Substitutions in a nanobody designed against a DUF6634 family protein

The target is a DUF6634 family protein from Rhodopseudomonas palustris.

Target sequence: MDLEARIIAASEECDLIRASGGPDDALLADAPTLDPYEFEQISAFRIFRGIVRGHPQLHDGDQISTTLVIAVDPHLRWARTLTGWYRLRHPK

Starting nanobody, numbered sequentially rather than by an antibody scheme: QVQLVESGGGLVQAGGSLRLSCAASRRDFEDYNIAWFRQAPGKEREFVAKIKWIDGSTTYGDSVKGRFTISRDNAEYLVYLQMDSLKPEDTAVYYCAAAPAEVINIRSSRYVYWGQGTQVTVSS

Predicted starting complex, target first:
Amino acid sequence: MDLEARIIAASEECDLIRASGGPDDALLADAPTLDPYEFEQISAFRIFRGIVRGHPQLHDGDQISTTLVIAVDPHLRWARTLTGWYRLRHPK
Amino acid sequence: QVQLVESGGGLVQAGGSLRLSCAASRRDFEDYNIAWFRQAPGKEREFVAKIKWIDGSTTYGDSVKGRFTISRDNAEYLVYLQMDSLKPEDTAVYYCAAAPAEVINIRSSRYVYWGQGTQVTVSS
């Protein structure tokens, strides 16, 4: 699947989740955290940069840059990137 | 999962050039950053170069800056390492490796998939 199709699919998924009241506690409980975090502009895209914990493929304590940000909680408790969900803790 | 196959290694004289290729076999190739590492006999594995899939940005090890160029062909799922102005100290087994796109450090332990390696020998 090319990148544009992946962005569209992720956006549609987020629209459905928002229509049902946003991601529930069960979905977010398994999501890794970014703490601290910050927004970063990469070329034409926005991403988060931060210290990750609880990600199934990444090492706890690493500084990372997320994939493309698709949606962000207005209360900054969570974000959806192209590849998954994050819980947001403290801004940098 | 990503399978990686290196090619293009060989024997070359100092001052010469060589291009290595890394072929990936998965449609989700863009979820990973691809890097080249090398290991000379009796030495630790050394970071050479990496390329991010999101914007094509590149990072180089200090010993190869200005001489090596990493690039991608996203349509063919190929990553290249163009090596110019080769020196005898570039002699090593060269490996391509993949880490999740979120990984930004250059530690080899963060790379999940590795090719088998291709030998590059630079004679004086």
């Amino acid at each position: 699947m090319d990148l544009e199709a992946r962005i569209i699919a992720a956006s549609e998924e987020c629209d459905l989740i928002r229509a049902s009241g946003g991601p529930d506690d069960a979905l977010l409980a398994d999501a890794p955290t970014l703490d601290p975090y910050e927004f970063e502009q990469i070329s034409a895209f926005r991403i988060f940069r931060g210290i990750v914990r609880g990600h199934p493929q990444l090492h706890d304590g690493d500084q990372i840059s997320t994939t493309l940000v698709i949606a962000v909680d207005p209360h900054l408790r969570w974000a959806r990137t192209l590849t998954g969900w994050y819980r947001l803790r403290h801004p940098k | 999962q990503v399978q990686l196959v290196e090619s293009g290694g060989g024997l070359v004289q100092a001052g010469g050039s060589l291009r290595l290729s890394c072929a990936a076999s998965r449609r989700d190739f863009e979820d990973y950053n691809i890097a080249w590492f090398r290991q000379a006999p009796g030495k630790e594995r050394e970071f050479v170069a990496k390329i991010k899939w999101i914007d094509g940005s590149t990072t180089y090890g200090d010993s190869v800056k200005g001489r090596f160029t990493i690039s991608r062909d996203n349509a063919e799922y190929l990553v290249y390492l163009q090596m110019d102005s080769l020196k005898p100290e570039d002699t090593a087994v060269y490996y391509c490796a993949a880490a999740p796109a979120e990984v930004i450090n250059i530690r080899s332990s963060r790379y999940v998939y590795w090719g088998q390696g291709t030998q590059v020998t630079v004679s004086s």

Every structure and outcome here is a computed prediction, and none comes from an experiment.

Trial 1 changes the binder's Glu102 to Asp, in CDR3, and the design ranks far worse than the start. Glu102 lies against the target's Leu58, Ile64, Ser65 and Thr66. Its backbone hydrogen bonds to the backbone of Ser65, on a target strand, and it also makes a hydrogen bond to the target's Thr83. With Asp, the binder can no longer be placed reliably on the target. Asp keeps the negative charge but is one methylene shorter, which suggests that reach matters here and charge alone is not enough.

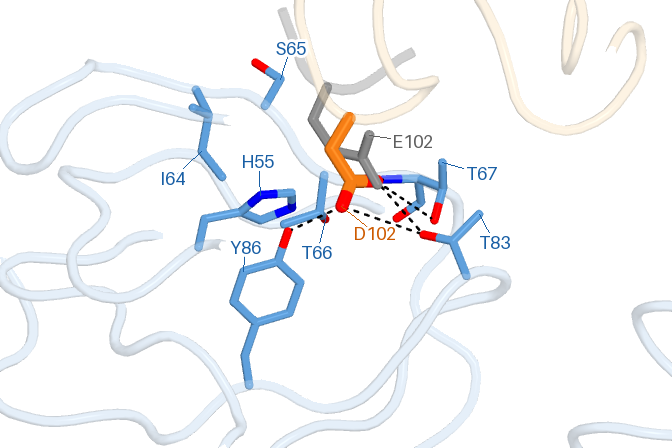
Glu102 to Asp near the target's Ser65, Thr66 and Thr83, with the old side chain in gray, the new one in orange and target residues in blue. Here and below, any dashes link polar atoms that lie close in one sampled model; only those that persist from model to model count as bonds in the text.

Trial 2 changes Glu102 to Lys, which also ranks far worse. The position of the binder again becomes uncertain, leaving no new contacts to read. Lys has the length that Asp lacks, but it ends in a positive group that cannot accept a hydrogen bond. Together, the two trials suggest that the site near the target's Thr83 needs both the length and the carboxylate of Glu. The starting design remains the running best.

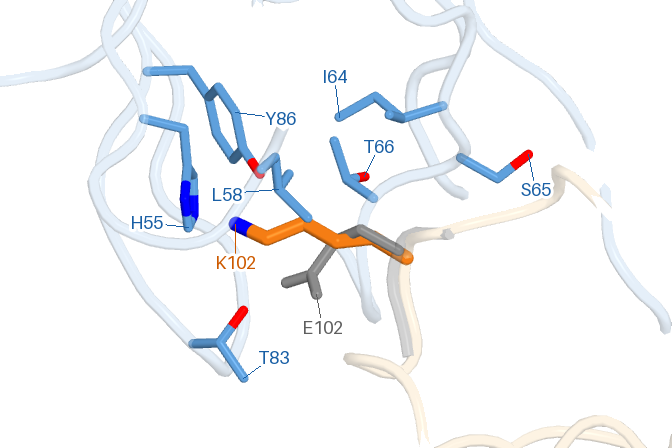
Glu102 to Lys, laid onto the earlier design's pose, with the target's Leu58, Ser65 and Thr83.

In trial 3, changing Ile104 to Leu in CDR3 leaves the ranking about the same. Both side chains rest against the target's Gln63, Ile64 and Ser65, along the strand that Glu102 engages. The two are equal in size and similarly hydrophobic, and this surface appears indifferent to where the branch falls. Ile104 stays.

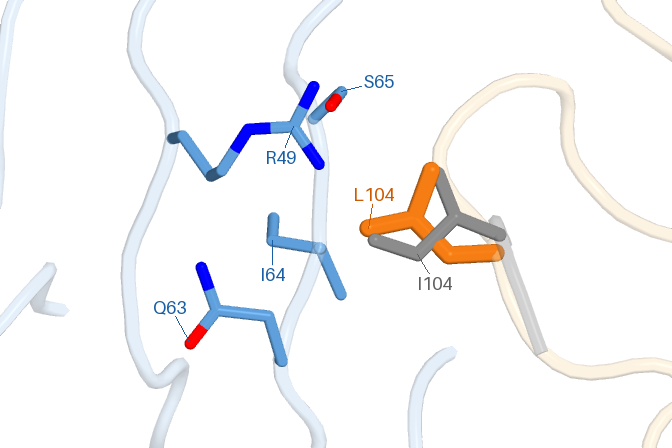
Ile104 to Leu beside the target's Gln63, Ile64 and Ser65.

Trial 4 changes Ile54 to Tyr, in CDR2, and the design ranks about level with the running best. Ile54 sits against the target's Phe45, whereas Tyr gives up that contact and only grazes the target's Ile47 and Thr66. There seems to be room for a ring, though it finds no close fit. The substitution is not kept.

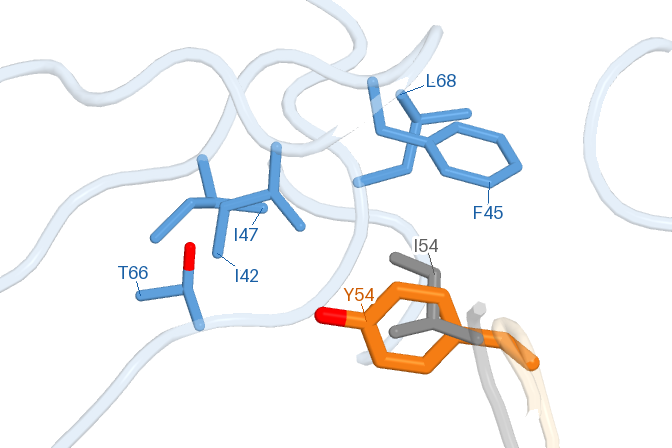
Ile54 to Tyr near the target's Phe45, Ile47 and Thr66.

Trial 5 combines Glu30 to Asp in CDR1 with Pro100 to Arg, Ala101 to Pro and Glu102 to Ala in CDR3. It ranks far worse and is discarded. In the running best, Glu30 forms a salt bridge with Arg6 on a target helix, Pro100 lies against the target's Leu58, and Ala101 brushes Ser65 and Thr67. The variant has no dependable placement. Stripping the carboxylate from position 102 is a plausible cause given the earlier trials, but the effects of the four substitutions cannot be separated.

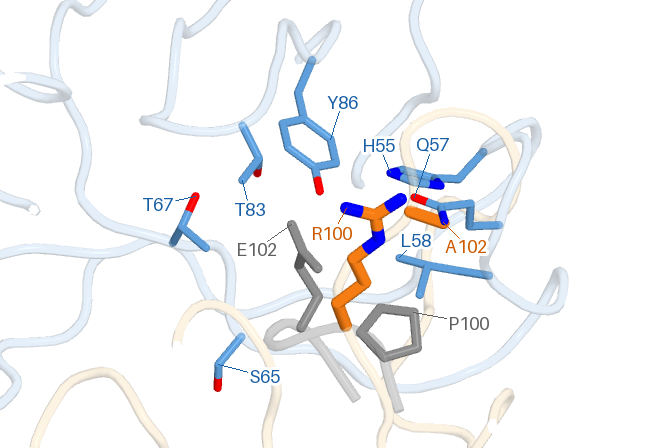
Glu102 to Ala and Pro100 to Arg, laid onto the earlier design's pose, with the target's Gln57, Leu58, Ser65 and Thr83.

Trial 6 combines Asp31 to Leu in CDR1, Asp55 to Tyr in CDR2, and Asn105 to Ser and Ser109 to Asp in CDR3. It ranks better. Asp31 forms a salt bridge with the target's Arg6, and Leu replaces this with close contact against both Arg6 and Thr83. An arginine has a hydrocarbon stem as well as a charged tip, so it can partner a nonpolar residue. At position 55, Asp contacts the target's Ile42, while Tyr covers Phe45 as well.

The CDR3 substitutions do less at the interface: position 105 loses a faint contact with the target's Asp62, and position 109 still only skims His59. Replacing acids with side chains suited to nonpolar surface is a likely source of the gain, although this trial credits no single substitution. All four are carried into the new running best.

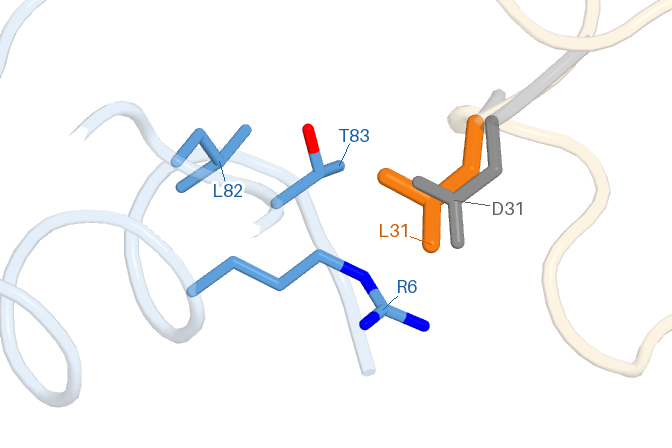
Asp31 to Leu beside the target's Arg6, Leu82 and Thr83.

Trial 7 changes Leu31 to Asp and Tyr55 to Asp, along with Ile106 to Thr and Ser108 to Pro in CDR3, and the design ranks worse. Asp31 regains the salt bridge with the target's Arg6 but loses Thr83. Asp55 leaves the target's Phe45 and keeps only a light touch on Ile42, and the binder's Trp53 comes away from Thr67. Positions 106 and 108 have no consistent target contact before or after, though they could affect the shape of the loop. The result fits the idea that the nonpolar contacts are worth more than this salt bridge. The trial 6 design stands.

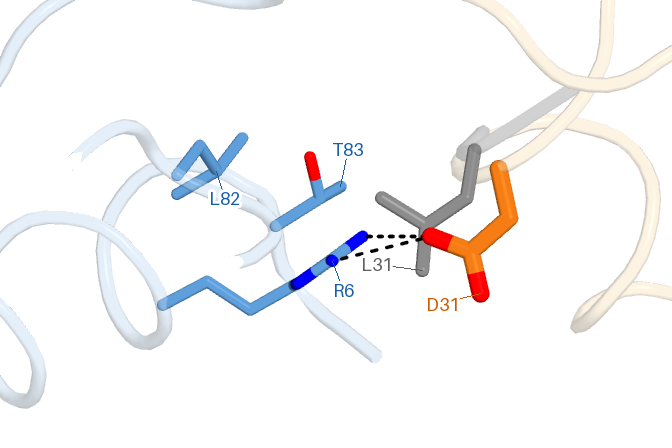
Leu31 to Asp with the target's Arg6, Leu82 and Thr83.

Trial 8 changes only Lys52 to Arg, in CDR2, and ranks better. Lys has no lasting contact with the target, while Arg just reaches its Ile42 and Ser65. The neighboring binder residues also shift: Ile54 gains contact with the target's Thr67, Tyr55 gains a hydrogen bond to the backbone of Thr66, and Trp53 leaves Thr67 and Leu82. Since its own contacts are so light, Arg may help mainly by changing how CDR2 sits. Arg52 joins the running best.

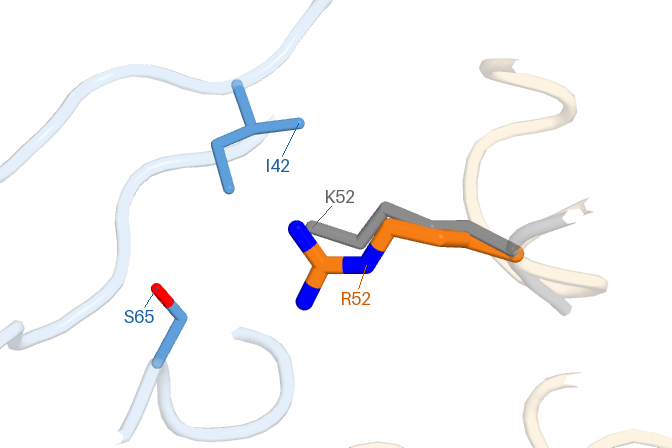
Lys52 to Arg near the target's Ile42 and Ser65.

Trial 9 brings together Arg26 to Lys in CDR1 and Arg52 to His, Ile54 to Leu and Tyr55 to Asn in CDR2. The design ranks worse and is set aside. Asn55 keeps contact with the target's Ile42 but loses Phe45 and the hydrogen bonds that Tyr makes to the backbone of Thr66 and Leu68. Leu54 trades close contact with the target's Leu3 and Thr67 for glancing contacts with Leu3, Ile42, Phe45 and Leu68. His52 no longer reaches Ser65, and Lys26 drops a faint contact with Met1. Elsewhere in the binder, Trp53 returns to Thr67 and Glu30 lies less closely against Arg6. A looser CDR2 is a reasonable explanation, with the share of each substitution unknown.

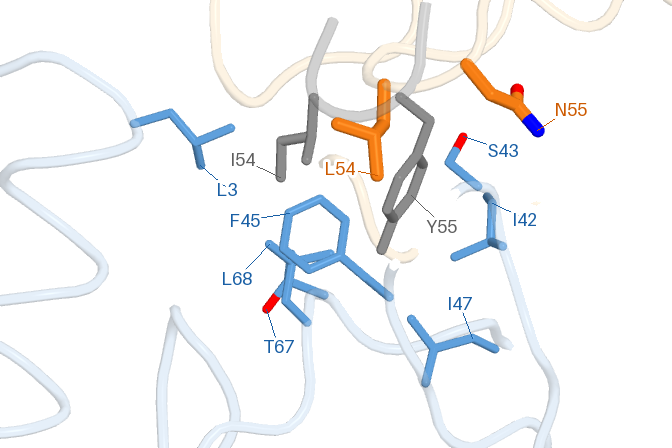
Tyr55 to Asn and Ile54 to Leu among the target's Leu3, Ile42, Phe45, Thr67 and Leu68.

Trial 10 combines Arg27 to Phe and Leu31 to Trp in CDR1, Arg52 to Phe in CDR2 and Pro100 to Ala in CDR3. It ranks far worse. Trp31 keeps the contacts with the target's Arg6 and Thr83 and adds Leu82, but the other positions lose ground. Phe27 and Phe52 lack the light contacts their arginines make, Ala100 only brushes the target's Leu58, and the binder's Glu30 loses its close fit against Arg6. Ala also lacks the ring with which Pro restrains a loop. These losses may add up to outweigh any benefit from Trp, and nothing is kept.

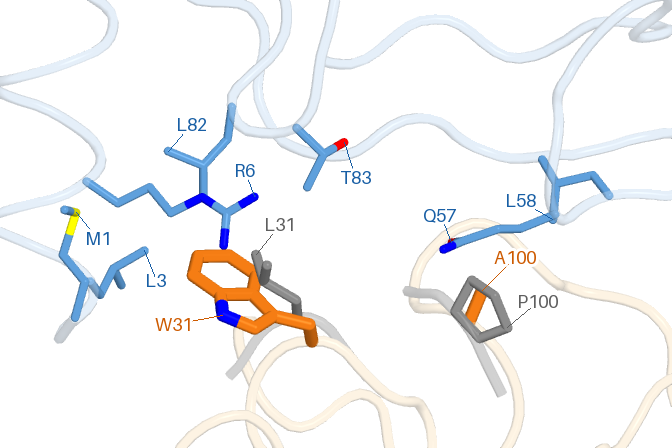
Leu31 to Trp and Pro100 to Ala with the target's Arg6, Leu58, Leu82 and Thr83.

In trial 11, Tyr32 to Phe in CDR1, Tyr55 to Met in CDR2, and Pro100 to Asp and Arg110 to Asp in CDR3 together rank far worse. In the running best, Tyr32 grazes the target's Gln57, and Arg110 lies along His59 and Asp62, forming a salt bridge with the latter. The variant cannot be positioned with any certainty, even though Glu102 is intact. On the earlier pose, Asp110 would face a like charge, Asp100 would sit by the hydrophobic Leu58, and Met55 would lack the ring and hydroxyl of Tyr. Any of these could contribute. The trial 8 design remains the running best.

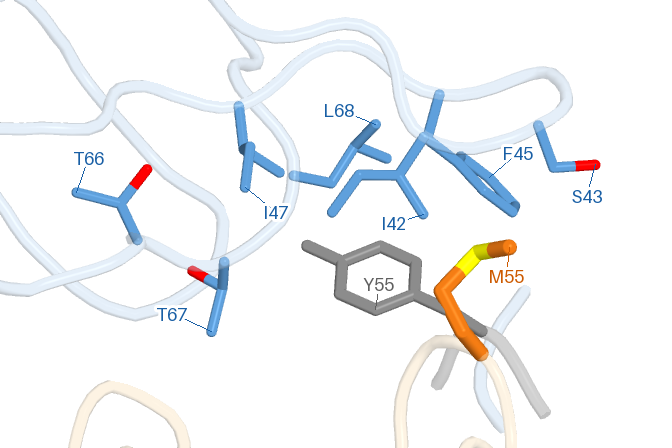
Tyr55 to Met near the target's Ile42, Phe45, Thr66 and Leu68.

Trial 12 changes Arg26 to Tyr, in CDR1, with little effect on the ranking. Arg26 only brushes the target's Met1, and Tyr makes no persistent contact at all. The position appears too peripheral for this change in chemistry to matter, and Arg26 stays.

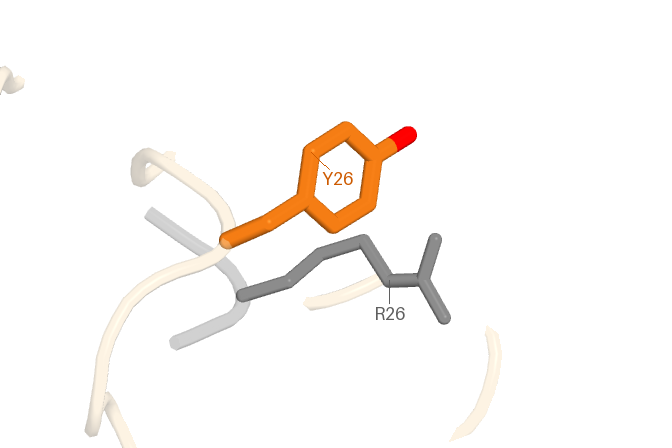
Arg26 to Tyr, with no target residue close enough to be drawn.

With Ser57 to Thr, in CDR2, trial 13 ranks better. Ser makes no regular contact with the target, and Thr lightly touches its Ile42. Meanwhile, the binder's Asp28 loses a salt bridge with the target's Arg6. The added methyl group may extend the nonpolar cover over Ile42 or steady the local backbone, but the contacts do not clearly explain the gain. Thr57 is carried forward in the running best.

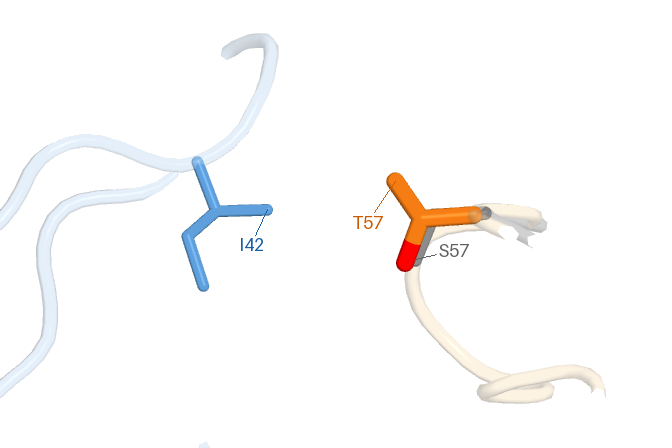
Ser57 to Thr beside the target's Ile42.

Trial 14 changes Tyr55 to Thr on its own, and the design ranks far worse. Thr still contacts the target's Ile42, but Phe45 and the hydrogen bond to the backbone of Thr66 are lost. New contacts from the binder's Trp53 to the target's Leu3 and Leu82, and from Ile54 to Leu68, do not make up the difference. This trial isolates position 55 and agrees with the Asp and Asn variants, which also miss Phe45. The site seems to need a side chain that spans both hydrophobic residues and still reaches the backbone with a polar group. Tyr55 stays.

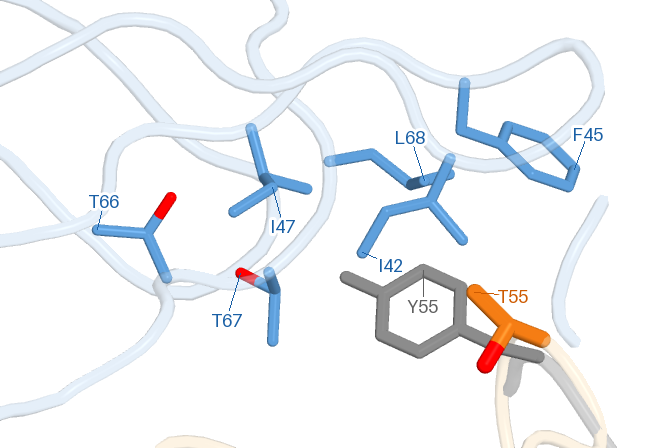
Tyr55 to Thr with the target's Ile42, Phe45 and Thr66.

Trial 15, Arg52 to Leu, ranks worse. Leu loses the light contacts with the target's Ile42 and Ser65. The binder's Tyr55 also loses its hydrogen bond to the Thr66 backbone, and Glu30 sits less closely against Arg6. That hydrogen bond appears when Arg replaces Lys and disappears when Leu replaces Arg, which supports an indirect role for Arg52 in positioning CDR2. The running best keeps it.

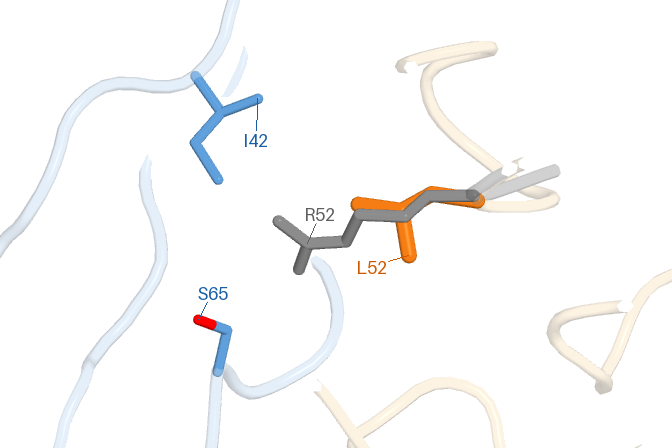
Arg52 to Leu near the target's Ile42 and Ser65.

Trial 16 combines Leu31 to Trp, Arg52 to Trp, Glu102 to Gln and Arg110 to Ile, and ranks far worse. No reliable arrangement of the complex emerges. Gln has the length of Glu without its charge, Ile110 cannot form the salt bridge with the target's Asp62, and the tryptophans add bulk near Arg6 and Ile42. The outcome matches the other replacements of Glu102, but Gln cannot be judged separately here. None of the substitutions is kept.

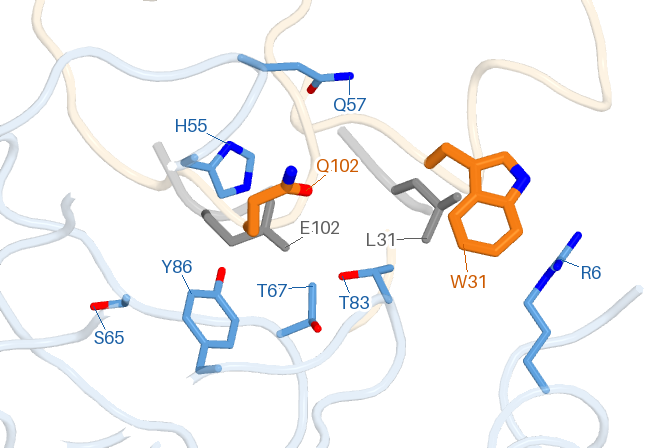
Glu102 to Gln and Leu31 to Trp with the target's Arg6, Ser65 and Thr83.

The best design overall is the one from trial 13, which ranks far better than the start and has a confidently predicted interface. It carries Asp31 to Leu, Lys52 to Arg, Asp55 to Tyr, Ser57 to Thr, Asn105 to Ser and Ser109 to Asp.

Final sequence: QVQLVESGGGLVQAGGSLRLSCAASRRDFELYNIAWFRQAPGKEREFVAKIRWIYGTTTYGDSVKGRFTISRDNAEYLVYLQMDSLKPEDTAVYYCAAAPAEVISIRSDRYVYWGQGTQVTVSS

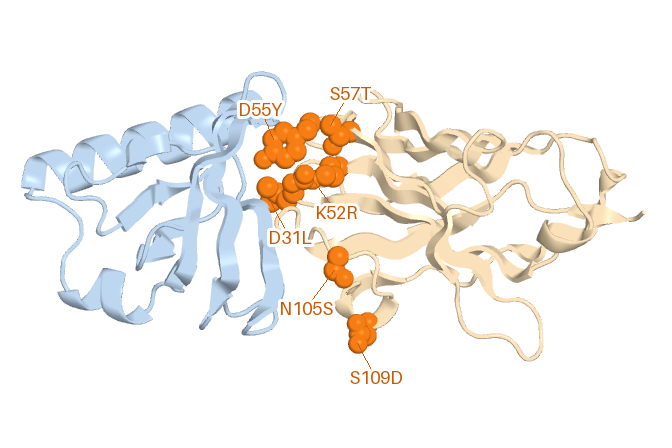
The whole final complex, with the target in pale blue, the binder in pale orange and the side chains that differ from the start as orange spheres.

Against this target, the predictions favor a CDR3 that runs along the strand from Asp62 to Thr66. The binder's Glu102 is central, pairing with the backbone of the target's Ser65 and hydrogen bonding to Thr83. Beside it, position 104 takes a branched hydrophobic residue, either Ile or Leu. Pro100 against the target's Leu58 and Arg110 paired with Asp62 also look worth keeping, though they are changed only in combinations.

In CDR2, the predictions favor Tyr55, covering the target's Ile42 and Phe45 and hydrogen bonding to the Thr66 backbone, with Arg52 and Thr57 in support. Ile54 contacts the target's Thr67, and its position tolerates Tyr in the starting design. In CDR1, the best design meets the target's Arg6 with a salt bridge from Glu30 and nonpolar contact from Leu31, and additional acids there appear unnecessary. The predictions argue against shortening Glu102 or reversing its charge, placing a small side chain at position 55, and replacing Arg52 with a hydrophobic residue.